User: The target is a DUF2325 domain-containing protein from Aquificaceae.

Target sequence: MKVVVLGGHDRLKVHVSNIARRYGLQIEFINKETQNNIDSALACADWVLVFTSLVGHNMVKLAKRYAGERCIFCKGHGVCALEREIKKLMDRYEEDHIDT

Starting antibody Fv, each chain numbered sequentially: VH: QVQLVQSGAEVKKPGASVKVSCKASGYTFTLSSINWMRQAPGQGLEWMGWIATYNPEPTYADKFQGRVTFTLDTSISTAYMELSRLRSDDTAVYYCARIPAGPRSYDKTKWGQGTLVTVSS VL: DVVMTQSPLSLPVTLGQPASISCRSSQSLSASPEYLFVHWYLQKPGQSPQLLIYLASNRNWGVPDRFSGSGSGTDFTLKISRVEAEDVGVYYCMQSLLSSLTFGQGTKLEIK

The two are predicted to dock like this:
Amino acid sequence: MKVVVLGGHDRLKVHVSNIARRYGLQIEFINKETQNNIDSALACADWVLVFTSLVGHNMVKLAKRYAGERCIFCKGHGVCALEREIKKLMDRYEEDHIDT
Amino acid sequence: QVQLVQSGAEVKKPGASVKVSCKASGYTFTLSSINWMRQAPGQGLEWMGWIATYNPEPTYADKFQGRVTFTLDTSISTAYMELSRLRSDDTAVYYCARIPAGPRSYDKTKWGQGTLVTVSS
Amino acid sequence: DVVMTQSPLSLPVTLGQPASISCRSSQSLSASPEYLFVHWYLQKPGQSPQLLIYLASNRNWGVPDRFSGSGSGTDFTLKISRVEAEDVGVYYCMQSLLSSLTFGQGTKLEIK
């Protein structure tokens, strides 16, 4: 499962890697509007976590444009907020894919 | 099995509103999105927008902005589409669908059976 | 919005013969080398649309292997190697590169 995380400082990159390993995820962290292939990353993601306090209006519009229904708009900032939102996503993903 | 079951056919007069329901069954409606489409008689498919349990704001196609409202009742796993100020050219079959957009989605796309809305004077 | 243009719009086919349907998009549907964001649906008479092919070339569960999809960039093709009576209906391509989904006009396939 591939998750794109929009927003945050560069120092979050090491924490993103640790979280990805812990949950068995592919996580792409995007915190700069000038990064190449942002459109491709958004289109190819299974989920996009948008930290609305950490991203500009143009990034929110771009996320909605390509990922739309796959966007989850998150409040907060920092490592604790990131891990909390990832855990919430993983708990919901498991519930929706439990074979009954 | 996953199913989307829609409310029955409706006949409306111009200027009225219609509310179509779409009930999901066969799984827990906890991380879900519903797209709405319509198809006028003898015509192609037209996307109207989507709503999701994890997004507070629906997205509407420009053509329907201001006339359509999507809502959810997650307690009964049901999505609703309400179209107001009906015109005769709103006569169509209205569909709800779960359309996974992501490249790694293994869930099958599922469409409701459709709801015929006829607008006539 | 991405415009999806199908051809032909009407496709009479002799039973057992191949059929081919084209779809062209107004912009590239390739977001990476791996993924083409075009899908194919069949709407049989009196039924709701059903997904045949997703991401250009992947058959949906239960779809016979006589259906195949291919393409690149802006040009996409659905092929049926041997048309059967149950294949009658209207075929639609759909793009999902942008979350504002758009459909082609439809191709009506008929047995002749």

Reply: All structures, and all verdicts on whether a mutation strengthens, weakens or maintains binding, are computed rather than measured.

User: The first trial is heavy-chain Gly102Tyr in CDR-H3, where the glycine grazes target Ala45, Asp46 and Arg70. What happens?

Reply: Predicted binding is much weaker, and the variant cannot be placed reliably. There may be too little room for a ring, or the loop may need glycine's flexibility. The starting design remains the template, the running best on which each mutation is made.

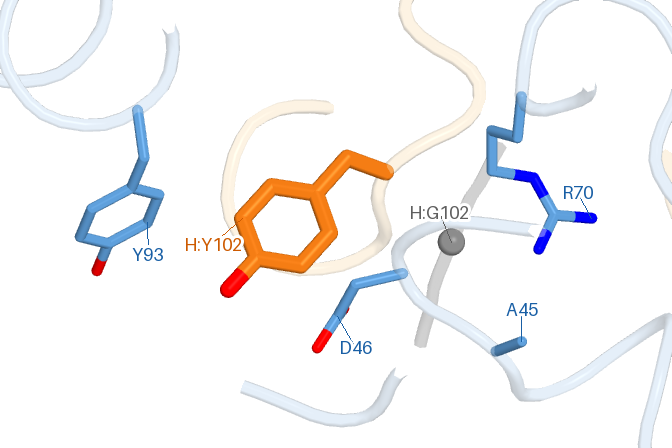
Heavy-chain Gly102Tyr, with the old residue gray, the new one orange, and target Ala45, Asp46, Arg70 and Tyr93 blue. Throughout, dashed lines are the polar contacts of just the one model drawn; the discussion ignores those that don't recur across predictions.

User: What about heavy-chain Arg104Asn? This CDR-H3 arginine rests against target Asp46 and hydrogen-bonds to it through its own backbone.

Reply: The modelled interface improves, and this variant becomes the template. Asparagine keeps both contacts and adds a side-chain hydrogen bond to Asp46. Its short amide probably meets the carboxylate more readily than arginine's long side chain does.

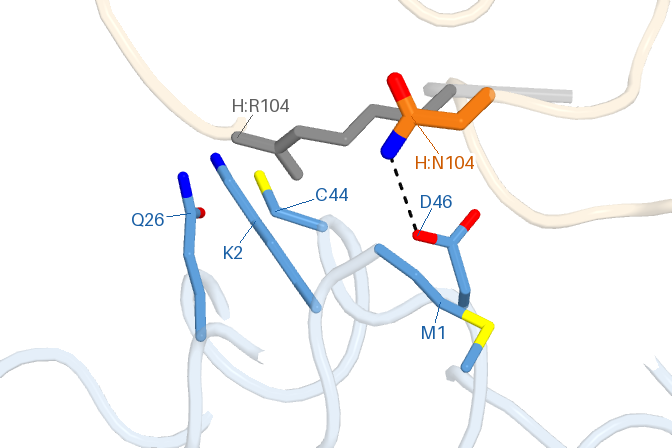
Heavy-chain Arg104Asn, with target residues including Cys44 and Asp46.

User: In CDR-L1, the backbone of light-chain Ala31 hydrogen-bonds to target Ser40. How does Ala31Ser fare?

Reply: It gives weaker predicted binding. Serine keeps the bond and lies against Ser40, but heavy-chain Tyr54 trades its contacts with target Trp47 and Glu69 for one with Arg92. That distant shift may be the cost, though the local contacts do not explain it.

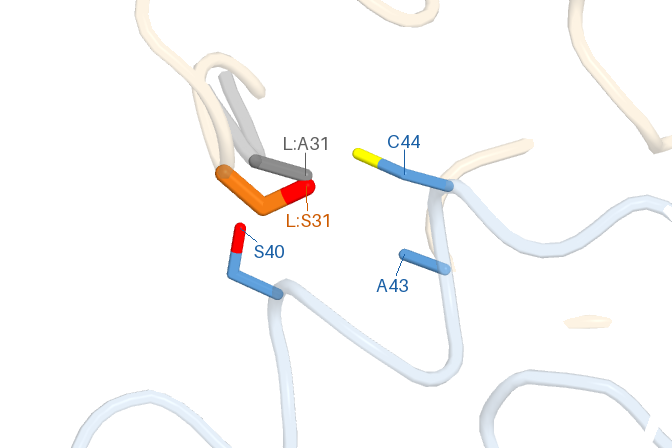
Light-chain Ala31Ser beside target Ser40, Ala43 and Cys44.

User: And heavy-chain Lys108Phe, at a CDR-H3 lysine that just brushes target Thr100?

Reply: The modelled interface deteriorates sharply, leaving no trustworthy arrangement to inspect. So faint a contact explains little, but this position may prefer a flexible polar side chain to a hydrophobic one.

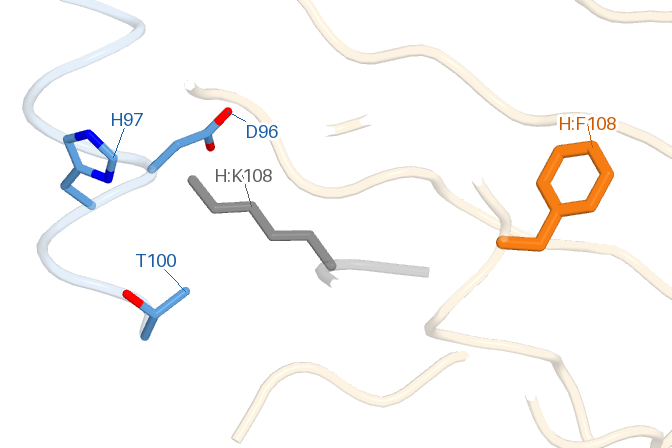
Heavy-chain Lys108Phe overlaid on the template's pose, with target Asp96, His97 and Thr100.

User: Light-chain Ser99 in CDR-L3 hydrogen-bonds to the backbone of target Lys64 and Arg65, and also makes a backbone-to-backbone bond with Arg65. What does Ser99Asn do?

Reply: Predicted binding is weaker. Of those bonds, only the one between backbones survives. Heavy-chain Asn104 also loses its backbone bond to target Asp46, while heavy-chain Thr30 and Tyr54 gain contacts with target Arg92. Serine's hydroxyl seems to have a reach that the longer amide cannot reproduce.

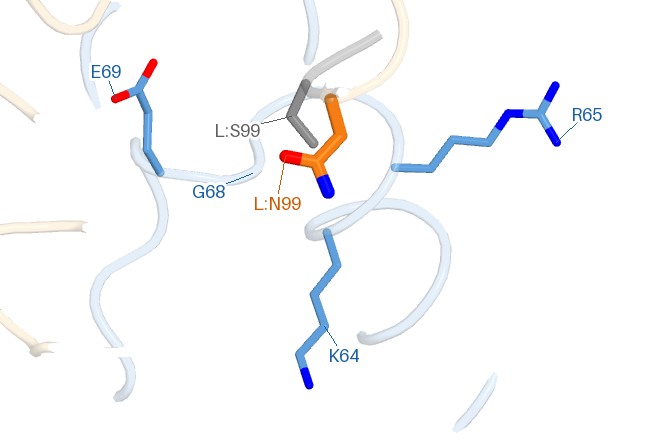
Light-chain Ser99Asn near target Lys64, Arg65, Gly68 and Glu69.

User: How about heavy-chain Asn55Asp in CDR-H2, where the asparagine leans on target Phe73?

Reply: The modelled interface deteriorates. Aspartate still touches Phe73 and forms a salt bridge with target Lys64, but heavy-chain Asn104 loses its backbone bond to target Asp46. The new ion pair may not repay the cost of partly removing a charge from water.

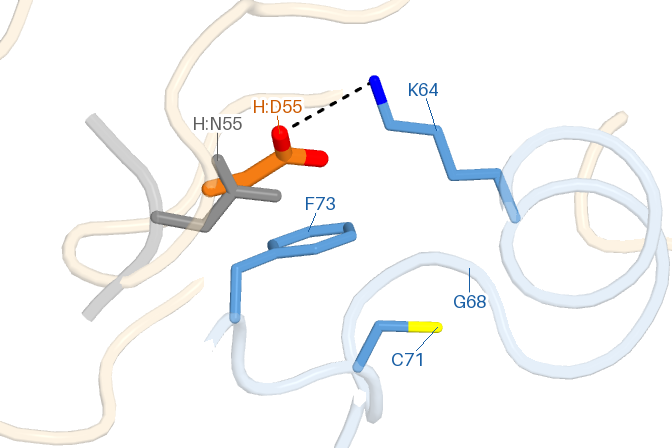
Heavy-chain Asn55Asp with target Lys64, Gly68, Cys71 and Phe73.

User: Heavy-chain Gly102Leu replaces the glycine that skims target Ala45, Asp46 and Arg70. What is the result?

Reply: Binding is predicted to be weaker. Leucine packs against Asp46, and heavy-chain Thr30 gains a hydrogen bond to target Asp96. However, heavy-chain Ala101 and Pro103 leave target Arg70 and Cys44 respectively, and heavy-chain Asn104 loses its backbone bond. A side chain here probably displaces its loop neighbours, which would also fit the tyrosine result.

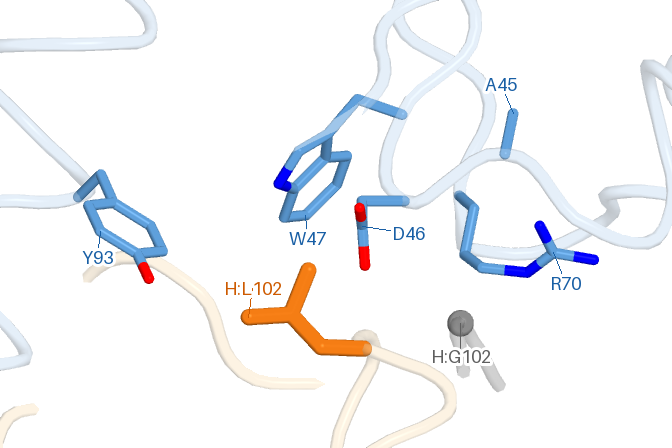
Heavy-chain Gly102Leu, with target residues including Ala45, Asp46 and Arg70.

User: What of light-chain Ser99Glu, at the serine bonded to the backbone of target Lys64 and Arg65?

Reply: Predicted binding is far weaker, and no dependable structure emerges. Glutamate is longer and cannot donate hydrogen bonds to backbone carbonyls, which likely matters more than having positive residues nearby.

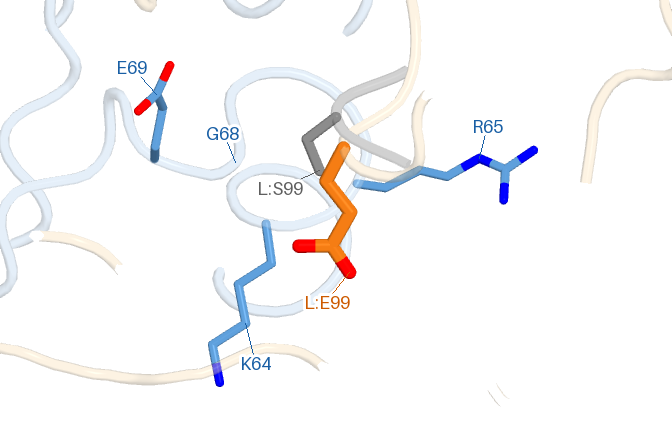
Light-chain Ser99Glu near target Lys64, Arg65, Gly68 and Glu69.

User: And light-chain Ala31Tyr, at the alanine whose backbone bonds to target Ser40?

Reply: Here the modelled interface deteriorates. Tyrosine keeps that bond and touches target Asp39, Ser40 and Tyr66, but heavy-chain Asn104 loses its packing and backbone bond with target Asp46. As with serine, enlarging this residue may shift how the heavy chain sits.

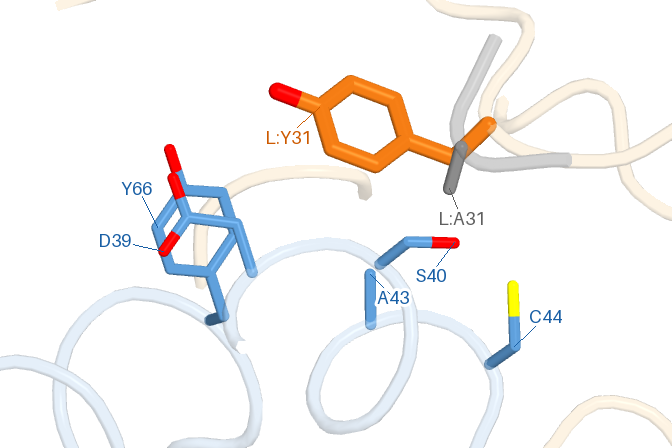
Light-chain Ala31Tyr, with target residues including Asp39, Ser40 and Tyr66.

User: What follows from heavy-chain Lys108Leu, given the lysine's marginal contact with target Thr100?

Reply: The result is weaker predicted binding. Leucine lies against target His97, while heavy-chain Thr30 and Leu31 gain hydrogen bonds to target Asp96, and Leu31 reaches target Leu89. These gains do not explain the outcome, although both hydrophobic replacements suggest that lysine's charge or polarity is useful.

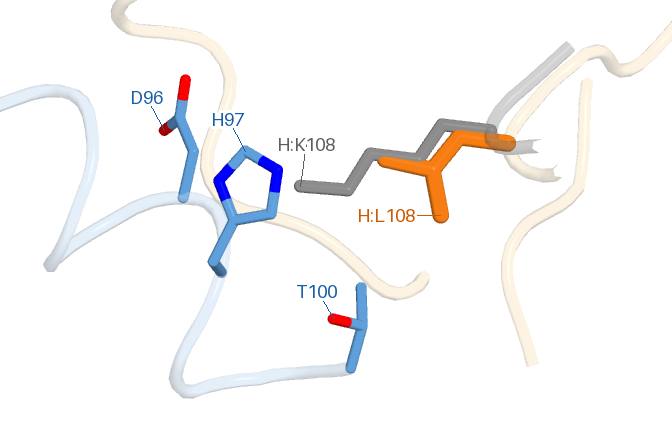
Heavy-chain Lys108Leu beside target Asp96, His97 and Thr100.

User: Heavy-chain Ile99 in CDR-H3 scarcely reaches target Glu69. How does Ile99Thr compare?

Reply: Predicted binding is stronger, so the template now carries this mutation along with Arg104Asn. Threonine hardly touches Glu69 either. Elsewhere, heavy-chain Lys108 gains packing and a hydrogen bond with target His97, while heavy-chain Asn104 loses its backbone bond to target Asp46. The benefit is probably indirect, with the smaller, polar residue letting the loop settle differently.

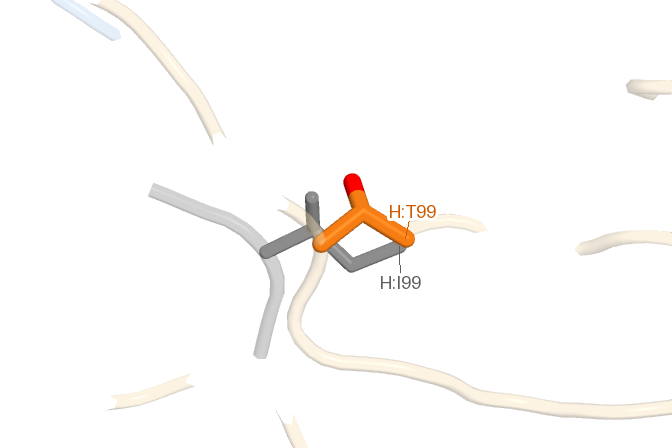
Heavy-chain Ile99Thr, with no target residue near enough to draw.

User: In CDR-L1, light-chain Phe37 sits against target Ala43 and Cys44. What does Phe37Ile do?

Reply: The modelled interface deteriorates greatly, and the antibody's placement becomes uncertain. Isoleucine is also hydrophobic, but its shorter, branched shape presumably cannot cover this helical patch as the flat ring does.

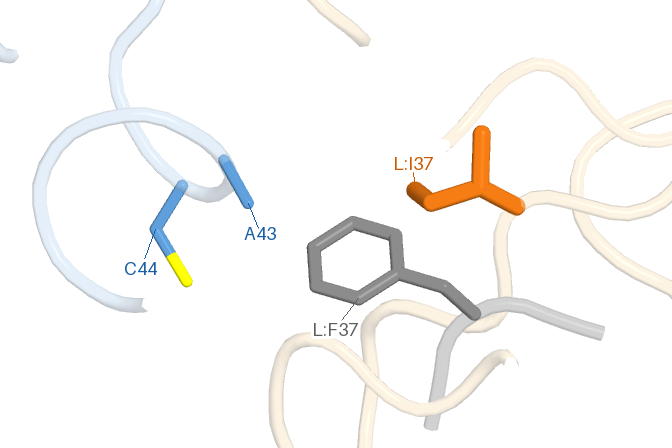
Light-chain Phe37Ile beside target Ala43 and Cys44.

User: In the current template, heavy-chain Asn55 touches target Phe73 and hydrogen-bonds to the backbone of target Cys71. What about Asn55Phe?

Reply: Predicted binding becomes much weaker. The ring still meets Phe73, but the bond to Cys71 is gone. Taken with the aspartate trial, this suggests that a small, neutral amide suits this target strand.

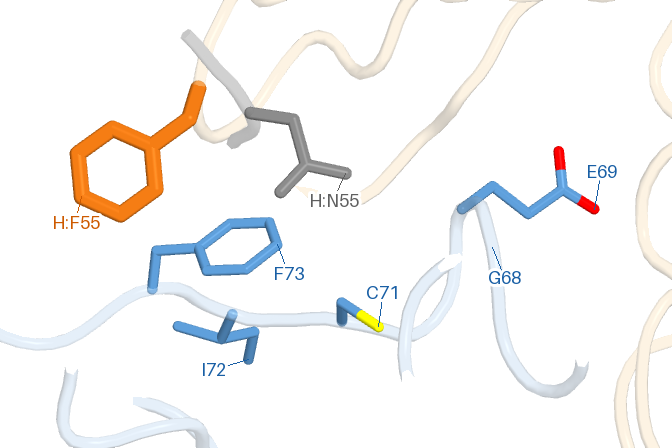
Heavy-chain Asn55Phe, with target residues including Cys71, Ile72 and Phe73.

User: How does light-chain Phe37Trp fare, changing the ring that covers target Ala43 and Cys44?

Reply: It makes predicted binding far weaker, with no credible bound arrangement. Tryptophan may be too bulky. Since isoleucine also fares badly, the site appears to select for shape as well as hydrophobicity.

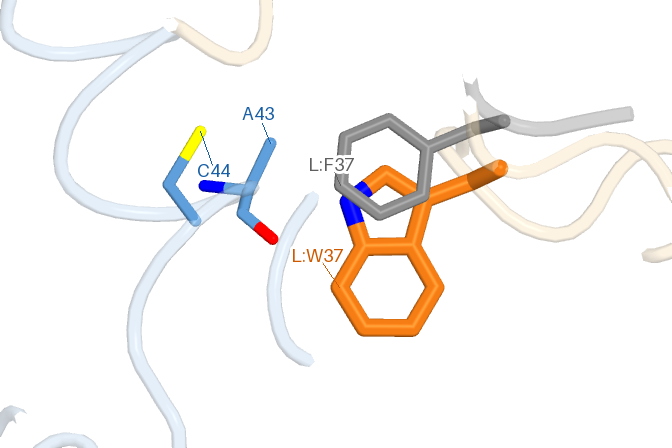
Light-chain Phe37Trp overlaid on the template's pose, with target Ala43 and Cys44.

User: Heavy-chain Ser33 in CDR-H1 packs against target Glu69 and hydrogen-bonds to it. What happens with Ser33Tyr?

Reply: The modelled interface deteriorates severely, and the complex is too uncertain for contacts to be read. Tyrosine holds its hydroxyl much farther out, so it probably overshoots Glu69 and crowds the surrounding residues.

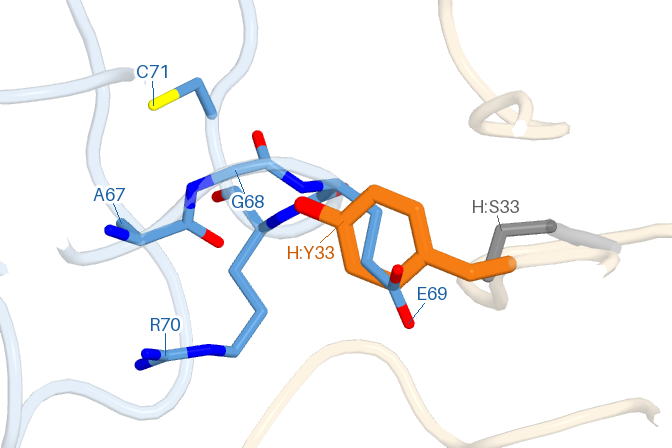
Heavy-chain Ser33Tyr overlaid on the template's pose, with target residues including Gly68, Glu69 and Arg70.

User: And heavy-chain Tyr54Trp? This CDR-H2 tyrosine contacts target Trp47, Glu69 and Ile72, and hydrogen-bonds to the Glu69 backbone.

Reply: Predicted binding is weaker, so the template stands. Tryptophan keeps those contacts, and heavy-chain Thr28 and Leu31 gain others with target Asp99 and Asp96 respectively. Yet heavy-chain Asn55 loses its bond to target Cys71, and heavy-chain Lys108 leaves target His97. The larger ring seems to fit at the expense of other contacts.

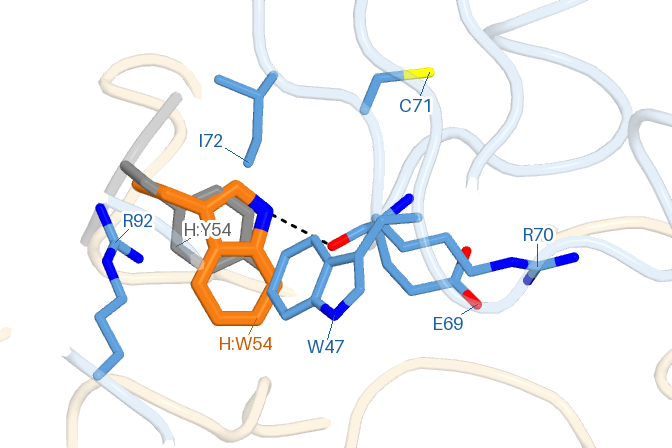
Heavy-chain Tyr54Trp, with target residues including Trp47, Glu69 and Ile72.

User: Which design is best overall?

Reply: It is the one carrying heavy-chain Ile99Thr and Arg104Asn. Its predicted binding is much stronger than the starting design's, with moderate confidence in the modelled interface.

Its sequence: VH: QVQLVQSGAEVKKPGASVKVSCKASGYTFTLSSINWMRQAPGQGLEWMGWIATYNPEPTYADKFQGRVTFTLDTSISTAYMELSRLRSDDTAVYYCARTPAGPNSYDKTKWGQGTLVTVSS VL: DVVMTQSPLSLPVTLGQPASISCRSSQSLSASPEYLFVHWYLQKPGQSPQLLIYLASNRNWGVPDRFSGSGSGTDFTLKISRVEAEDVGVYYCMQSLLSSLTFGQGTKLEIK

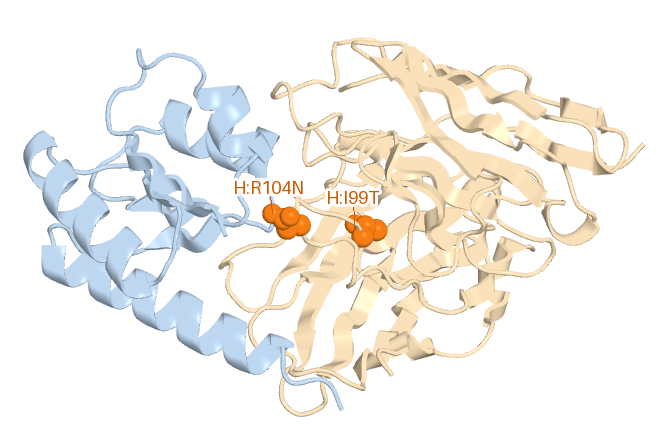
The final complex, with the target pale blue, the antibody pale orange, and the side chains from heavy-chain Ile99Thr and Arg104Asn as orange spheres.

User: What does this target want from a binder?

Reply: The predictions favor short, neutral hydrogen-bonding side chains: heavy-chain Ser33 and Asn35 at target Glu69, heavy-chain Asn104 at target Asp46, and heavy-chain Asn55 and light-chain Ser99 along the target backbone.

They also favor closely fitted rings, with light-chain Phe37 on target Ala43 and Cys44, and heavy-chain Tyr54 against target Trp47 and Ile72. Heavy-chain Leu31 and Trp50 and light-chain Tyr35, Leu97 and Leu98 supply further packing, though no trial varies them. In supporting positions, the preference is for small residues at heavy-chain Gly102 and light-chain Ala31, and polar ones at heavy-chain Thr99 and Lys108.

The models argue against adding bulk at small positions, reshaping the fitted rings, placing acids at heavy-chain 55 or light-chain 99, and making heavy-chain 108 hydrophobic. A new local contact often comes with losses elsewhere, so each mutation is best judged across the whole interface.